# Mutating a nanobody against a cupin barrel protein

The surface covered by this nanobody was a largely hydrophobic face of β-strands, bordered by a short N-terminal helix and an acidic turn. It belonged to a Cupin 2 conserved barrel domain-containing protein from Actinomycetota. All structures and binding effects described here were computed, with nothing measured.

Target sequence: MADLASLIEIQQESTVSRVVMREDGLRVVLFGFDKDQALSEHTAAMPVTIQVLEGKLRVGGEGREVELVPGGVVYLSARLPHTVYAVEPSKMLLSMFDNRG

Starting nanobody: EVQLLESGGGEVQPGGSLRLSCAASGFTSGIIFMSWYRQAPGKQREWVSTILSAGGTVYAESVKGRFTISRDNAKNTLYLQMSSLRAEDTAVYYCAAFVLVPPSPGSPPQAIKAYWGQGTLVTVKP

Predicted starting complex, target first:
Amino acid sequence: MADLASLIEIQQESTVSRVVMREDGLRVVLFGFDKDQALSEHTAAMPVTIQVLEGKLRVGGEGREVELVPGGVVYLSARLPHTVYAVEPSKMLLSMFDNRG
Amino acid sequence: EVQLLESGGGEVQPGGSLRLSCAASGFTSGIIFMSWYRQAPGKQREWVSTILSAGGTVYAESVKGRFTISRDNAKNTLYLQMSSLRAEDTAVYYCAAFVLVPPSPGSPPQAIKAYWGQGTLVTVKP
Repeated sequence: MADLASLIEIQQESTVSRVVMREDGLRVVLFGFDKDQALSEHTAAMPVTIQVLEGKLRVGGEGREVELVPGGVVYLSARLPHTVYAVEPSKMLLSMFDNRG
Repeated sequence: EVQLLESGGGEVQPGGSLRLSCAASGFTSGIIFMSWYRQAPGKQREWVSTILSAGGTVYAESVKGRFTISRDNAKNTLYLQMSSLRAEDTAVYYCAAFVLVPPSPGSPPQAIKAYWGQGTLVTVKP
């Protein structure tokens, strides 16, 4: 049986993503980051969770930063500015809980 | 086949407590996470809480500190312990399971599928 991490492959010097679920009020996206890849500061209109499947990510927001390893999870409320940085090649699951429909 | 059956809803006074249960059957592997959602009359369904297969938990800001999600793997049952209930918590509460679905012939590539229960009503009296 394939696991969730197997649905995306890390590409050299790049960030790649794949939508793996889109349903009424919820979107789930897989990301693959090579080492040192990042998502610059941005916001989402909806609450999100970030879960690390492989590797190590730094997730920053509001002057704070958390380091996540496999099994780690962080919740970011709607419109909270945040960054994501890959300390090593990493796979991330982003869940977006769109309460607006 | 995956089936989800919620129970434990009812009527409660403000500040009261309830424990919701979601009995799951028919799923074994490929489960990524399970969640509680709720829908108040006239409003869109909103996310309440998620528990990851590895045990990590996350909560919507509106319920953090008051609700606790947990899972009993031996009984295949998801729980939501609700305390300090408020009128705005009145809603139908839905259990959801998110499962990795392997590809099949003639189907879209492997993806996550959501399974939903029928819901259980929680009413917090004014």

Residues are numbered sequentially along each chain, without an antibody scheme. Initially, the binder's CDR3 loop covered target Leu4, Leu7 and Met21, while framework Trp47 lay against target Tyr75 and Phe97, and framework Arg45 paired with target Asp24. Each variant was made from the baseline, the best design so far, and its mutations were kept only where stated.

## L52S, Q110W and A111M

Leu52 in CDR2 rested on target Val73. In CDR3, Gln110 had no steady partner and Ala111 grazed target Val20. The variant came out behind in the prediction. It could not be placed reliably, though serine may have sacrificed a hydrophobic contact.

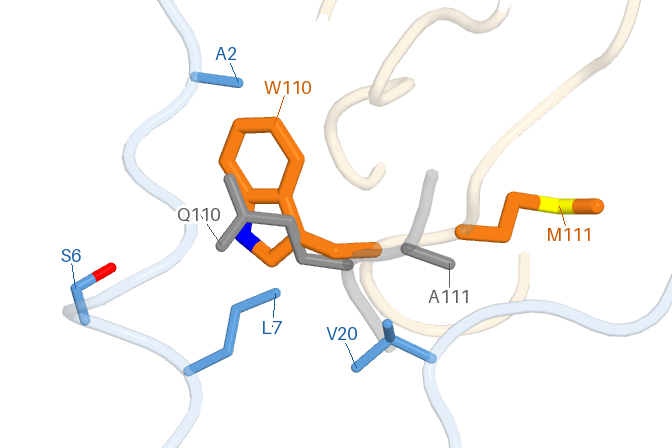
Q110W and A111M near target Leu7 and Val20, with old side chains gray, new ones orange and target residues blue. Each close-up shows one of several predicted models, with close polar atoms joined by dashes; some don't hold up in repeat predictions, and the text doesn't count them.

## S29G and Q110W

Neither Ser29 in CDR1 nor Gln110 had a lasting target contact. Predicted binding was essentially unchanged. Trp110 reached target Leu7 and Arg18, and Gly29 brushed target Met1, but binder Ile112 left target Val28, perhaps cancelling the gain.

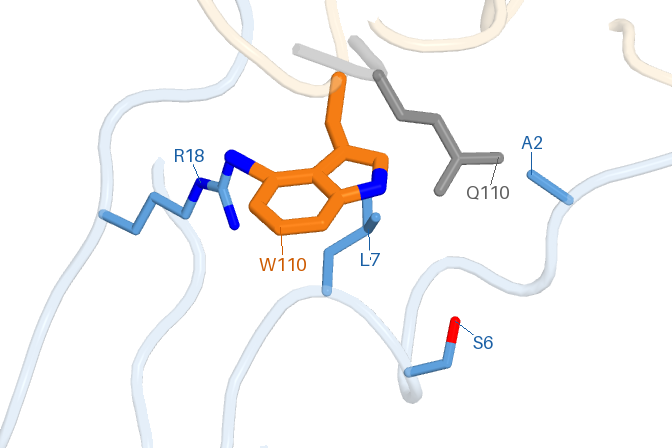
Q110W beside target Leu7 and Arg18.

## G56L and L100V

Gly56 in CDR2 made no steady contact, while Leu100 in CDR3 lay on target Asp3, Leu4 and Leu7. The pair was expected to enhance affinity and entered the baseline.

The binder shifted, setting Leu56 against target Thr49 and Tyr75, and Val100 against target Ala2 and Leu4. Binder Ile112 lost its backbone hydrogen bond to target Val20. Leucine probably buried surface that glycine could not reach, although either mutation could have driven the gain.

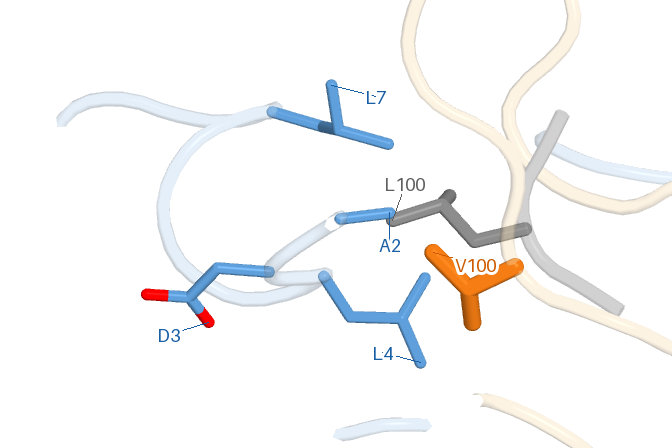
L100V beside target Ala2, Asp3, Leu4 and Leu7.

## V100L and A114K

Val100 touched target Ala2 and Leu4, and Ala114 in CDR3 skimmed target Glu23. These mutations were predicted to diminish binding sharply. No dependable complex emerged, so nothing supported the salt bridge one might expect from placing lysine near glutamate.

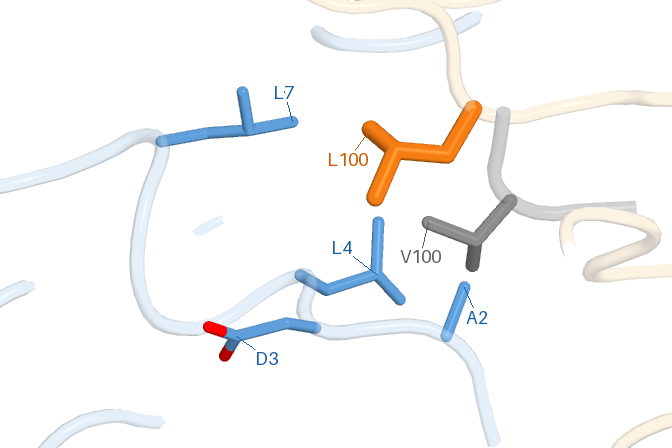
V100L with target Ala2, Asp3, Leu4 and Leu7.

## T28P and V100L

The same reversal beside target Ala2 and Leu4 came with proline at Thr28, a CDR1 residue outside the interface. This variant fell behind in the prediction. Leu100 met target Ala2 and Asp3 but missed Leu4, and binder Leu56 left target Tyr75. Valine may have suited the shifted pose better, though proline, still without contacts, could have altered CDR1.

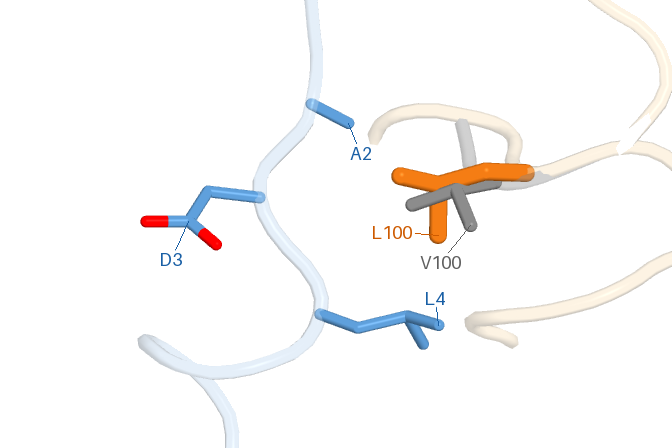
V100L near target Ala2, Asp3 and Leu4.

## P109Q, Q110V and A111Q

In CDR3, Pro109 grazed target Arg18, Gln110 lacked a partner, and Ala111 sat on target Val20. The variant came out far ahead in the prediction, and all three mutations were carried forward.

Gln109 hydrogen-bonded to target Arg18 and touched Leu7, Val110 covered target Asp3 and Leu7, and Gln111 made no steady contact. Binder Trp47 gained a backbone hydrogen bond to target Asn99. A closer hydrophobic fit on the helix, with a polar bond alongside, plausibly helped, but no mutation was isolated.

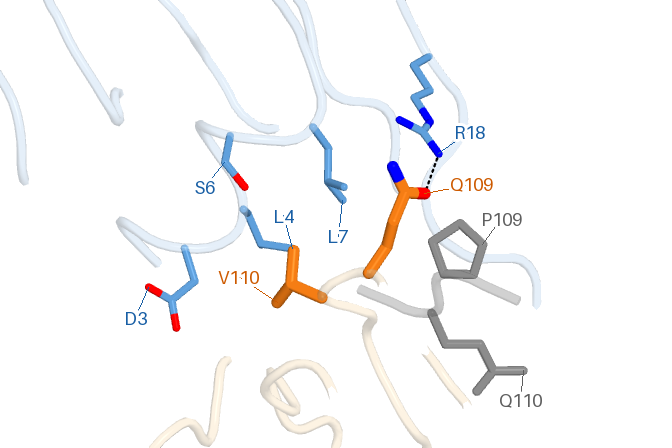
P109Q and Q110V near target Asp3, Leu7 and Arg18, with the old binder overlaid on the new pose.

## F33M, L56I and I112V

Phe33 in CDR1 now contacted target Leu26 and Phe97; Leu56 spanned target Val73, Val74 and Tyr75; and Ile112 in CDR3 met target Leu4, Met21 and Val28. The combination was expected to reduce affinity. Met33 lost target Phe97, Ile56 kept only target Val73, and Val112 lost target Val28. All remained hydrophobic, suggesting that shape and reach mattered too.

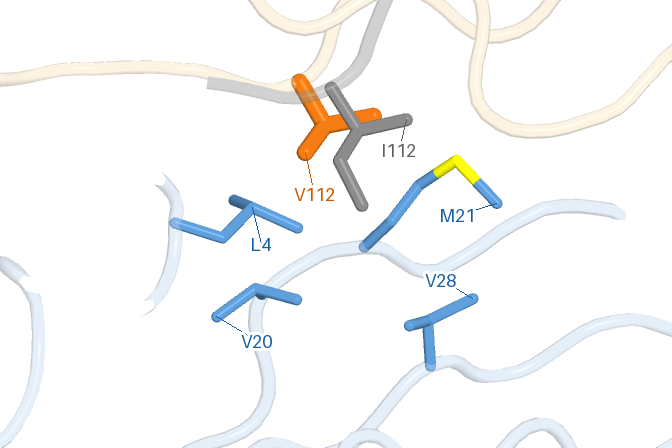
I112V among target Leu4, Met21 and Val28.

## I32L, V100W and A114L

Ile32 in CDR1 touched target Met1, Val100 touched target Leu4, and Ala114 brushed target Met21 and Glu23. Predicted binding dropped steeply. Both leucines added contacts, but Trp100 traded target Leu4 for Asp3. Binder Arg45 lost its salt bridge to target Glu23, and binder Tyr37 moved from target Asp24 to Gly25. The added bulk may have dislodged the framework from the acidic turn.

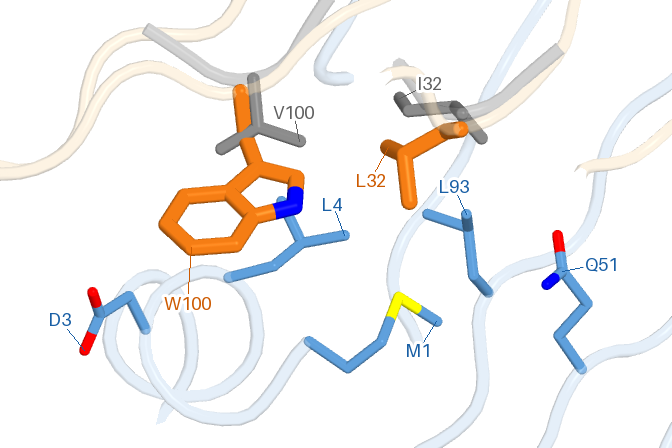
I32L and V100W near target Met1, Asp3 and Leu4.

## I32M, L56V and I112Y

Ile32 lay on target Met1, Leu56 on target Val73 through Tyr75, and Ile112 among target Leu4, Met21 and Val28. The prediction put this variant behind. Met32 gained contacts and Tyr112 hydrogen-bonded to target Glu23 and the Arg22 backbone, but Val56 retained only target Val73, and binder Arg45 lost target Glu23. The new bonds apparently did not repay the losses.

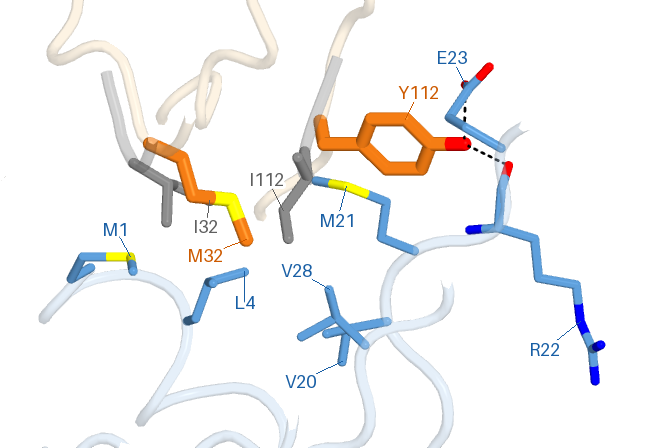
I112Y and I32M near target Met1, Met21, Arg22 and Glu23.

## V110G and I112V

Val110 covered target Asp3 and Leu7, while Ile112 linked target Leu4 with Met21 and Val28. Shortening both was expected to reduce affinity greatly. Gly110 made a backbone hydrogen bond to target Arg18, but both positions left the helix, and the shifted binder lost its salt bridge to target Asp24. These side chains probably helped seat the whole nanobody.

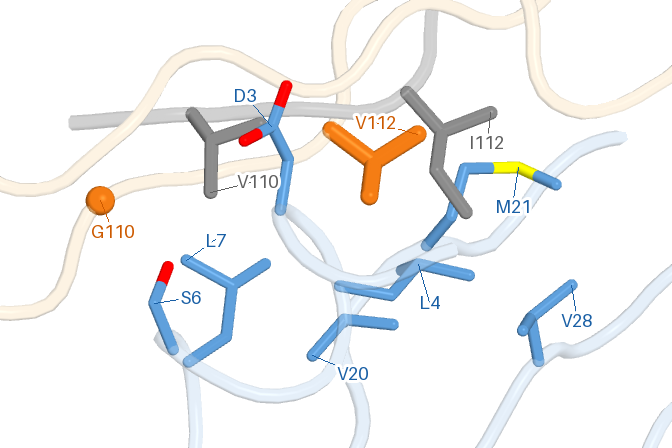
V110G and I112V near target Leu4, Leu7 and Met21.

## I32W and F33K

Ile32 contacted target Met1, and Phe33 rested against target Leu26 and Phe97. The variant came out far behind in the prediction, with no reliable placement. Burying a lysine charge among hydrophobic residues is a likely cost, and tryptophan may have added crowding.

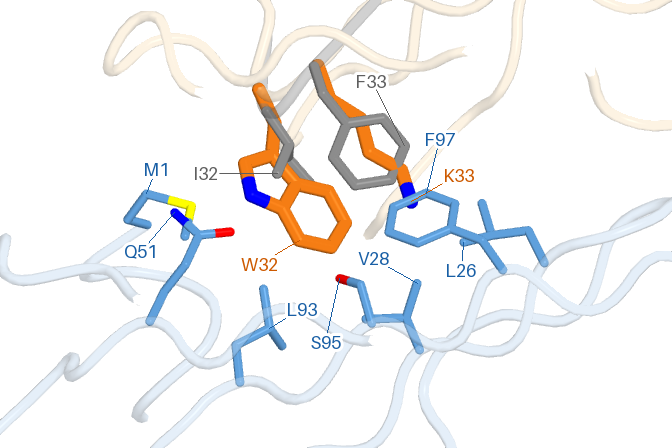
I32W and F33K overlaid on the baseline pose, near target Met1, Leu26 and Phe97.

## I32F, L52H and I112R

Ile32 touched target Met1, Leu52 touched target Thr49, and Ile112 sat among target Leu4, Met21 and Val28. Together the mutations were predicted to diminish binding severely. The pose moved, leaving Phe32 without a partner and His52 on target Leu4. Arg112 hydrogen-bonded to the backbone of target Val19 and Val20, probably a poor exchange for hydrophobic burial.

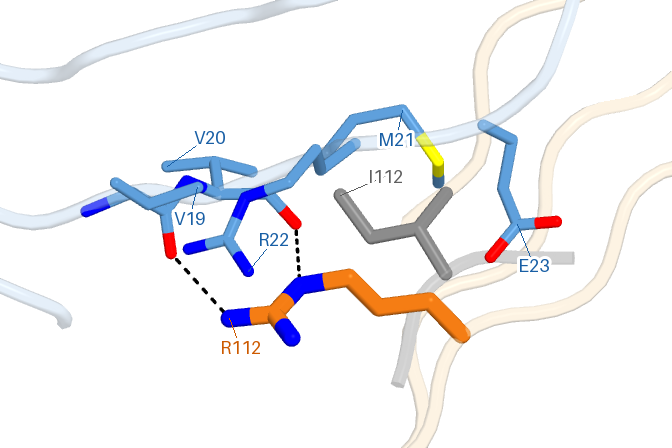
I112R near target Val19, Val20 and Met21, with the old binder overlaid on the new pose.

## F33N, T50P and V110K

Phe33 met target Leu26 and Phe97, Thr50 in CDR2 also met that phenylalanine, and Val110 covered target Asp3 and Leu7. Expected affinity fell markedly. Lys110 gained a salt bridge to target Asp3 and a hydrogen bond to Ser6, yet Asn33 only skimmed target Leu26. Losing the aromatic ring, or straining the backbone with proline, may have outweighed those gains.

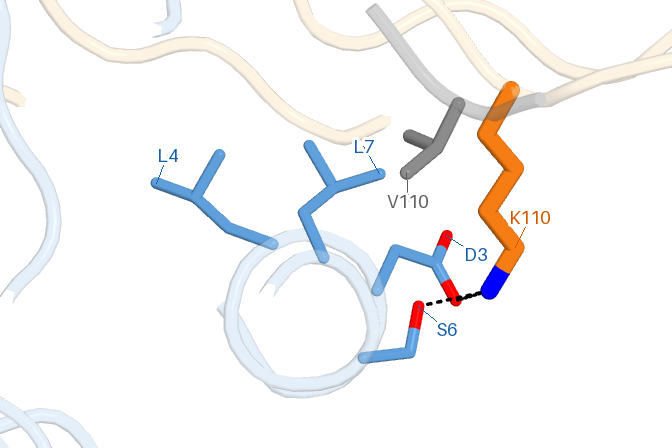
V110K beside target Asp3, Ser6 and Leu7.

## S53N and V110L

Ser53 in CDR2 had no steady partner, whereas Val110 lay on target Asp3 and Leu7. The prediction left this variant far behind. Asn53 stayed out of contact and Leu110 kept valine's partners, but binder Gln109 lost target Leu7 and Arg18. The longer side chain may have displaced its neighbour.

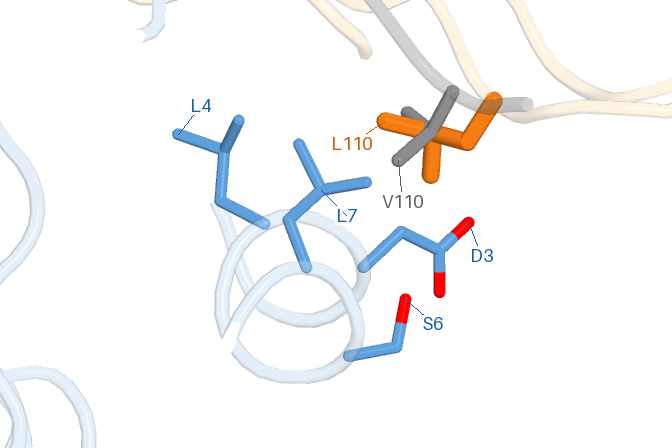
V110L beside target Asp3 and Leu7.

## T50Y, F98S and V110L

Thr50 touched target Phe97, Phe98 in CDR3 covered target Met21, Glu23 and Leu26, and Val110 sat on the target helix. This set was expected to reduce affinity heavily. Without a trustworthy pose the cause remained uncertain, though serine could have left a cavity and tyrosine could have clashed.

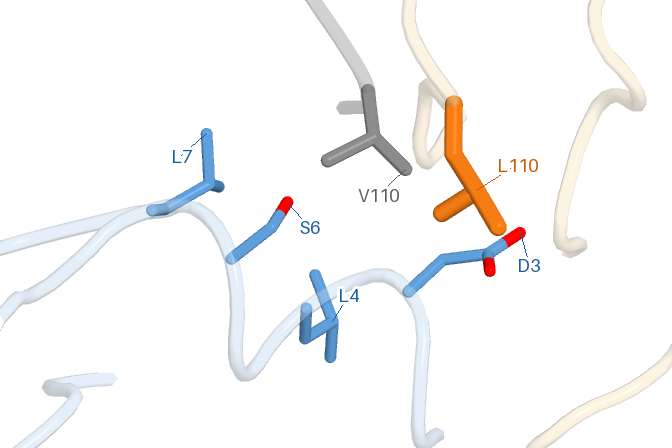
V110L overlaid on the baseline pose, near target Asp3 and Leu7.

## I32T, L56D and Y59W

Ile32 met target Met1, Leu56 spanned target Val73 through Tyr75, and Tyr59 in CDR2 grazed target Pro47. Computed binding was much weaker, and no convincing complex formed. One plausible cost was stripping water from aspartate against a nonpolar patch.

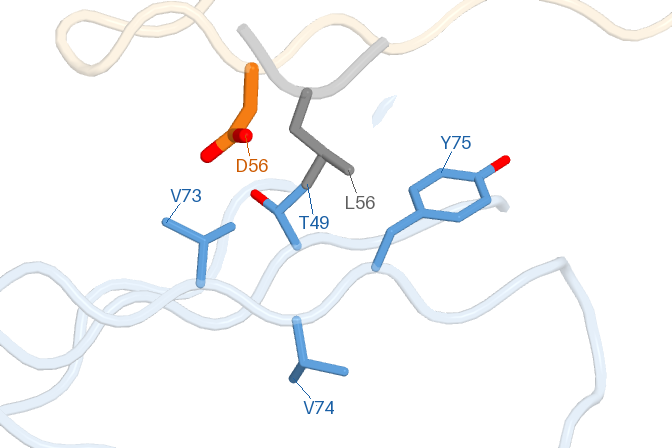
L56D near target Val73, Val74 and Tyr75.

## Q109W and V110W

Gln109 hydrogen-bonded to target Arg18 and shared target Leu7 with binder Val110. Two tryptophans were predicted to diminish binding strongly. The binder's position was unresolved. Trp110 had been tolerated earlier in place of an idle glutamine, so losing useful contacts may have mattered alongside bulk.

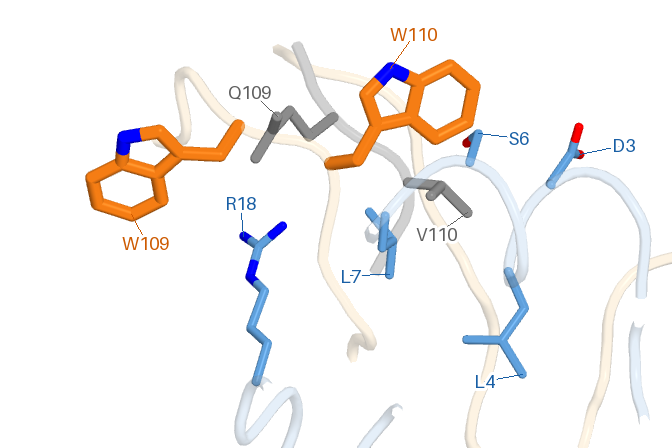
Q109W and V110W near target Asp3, Leu7 and Arg18.

## L56I, V110G and I112V

Leu56 covered target Val73 through Tyr75, Val110 met target Asp3 and Leu7, and Ile112 met target Leu4, Met21 and Val28. The variant trailed far behind in the prediction. Ile56 held only target Val73, and the binder shifted as Gly110 and Val112 left the helix, again suggesting an anchoring role for these CDR3 positions.

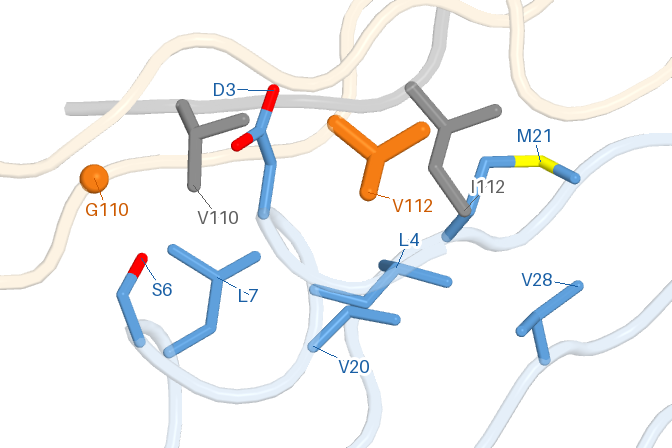
V110G and I112V near target Leu7, Val20 and Met21.

## I32V, F33R and K113M

Ile32 touched target Met1, Phe33 lay on target Leu26 and Phe97, and Lys113 in CDR3 brushed target Met21. A large loss of affinity was predicted, with no reliable pose. As with lysine, a charge at binder position 33 probably suited the hydrophobic face poorly, though the other mutations may have contributed.

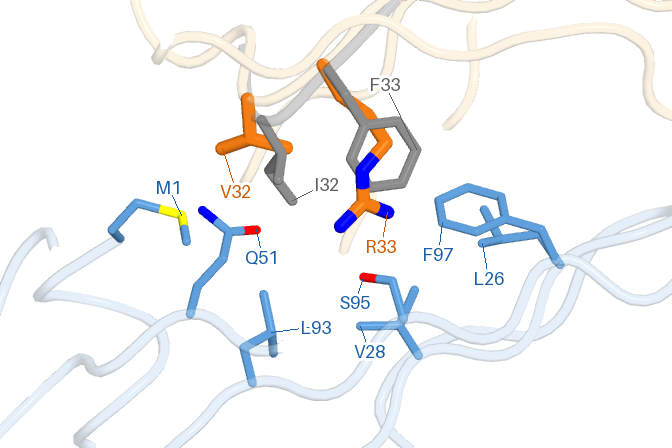
I32V and F33R overlaid on the baseline pose, near target Met1, Leu26 and Phe97.

## The resulting design

The best design carried G56L, L100V, P109Q, Q110V and A111Q. It came out far ahead of the start in the prediction, with a confidently modelled interface.

Final sequence: EVQLLESGGGEVQPGGSLRLSCAASGFTSGIIFMSWYRQAPGKQREWVSTILSAGLTVYAESVKGRFTISRDNAKNTLYLQMSSLRAEDTAVYYCAAFVVVPPSPGSPQVQIKAYWGQGTLVTVKP

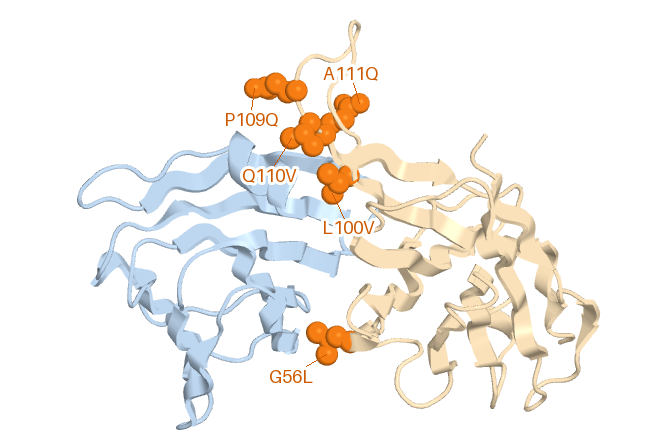
The final complex, with the target pale blue, the binder pale orange and side chains changed from the start as orange spheres.

## What this target wants

The predictions favored closely fitted hydrophobic side chains, although mutations always came in groups, so individual preferences remain inferences. On the target's strands, that meant aromatic binder residues at 33 and 98, leucine at 56 and isoleucine at 112. Against its helix, it meant compact valines at binder positions 100 and 110.

Polar contacts were favored around the rim: binder Gln109 with target Arg18, binder Arg45 with target Glu23 and Asp24, and binder Tyr37 with the target Asp24 backbone. Binder Trp47 did both jobs, covering target Pro47 and Phe97 while making a backbone hydrogen bond to Asn99.

The predictions disfavored variants that put charge at binder positions 33, 56 or 112, shortened the hydrophobic anchors, or enlarged the two valines. A new hydrogen bond or salt bridge did not rescue those that disturbed this fit.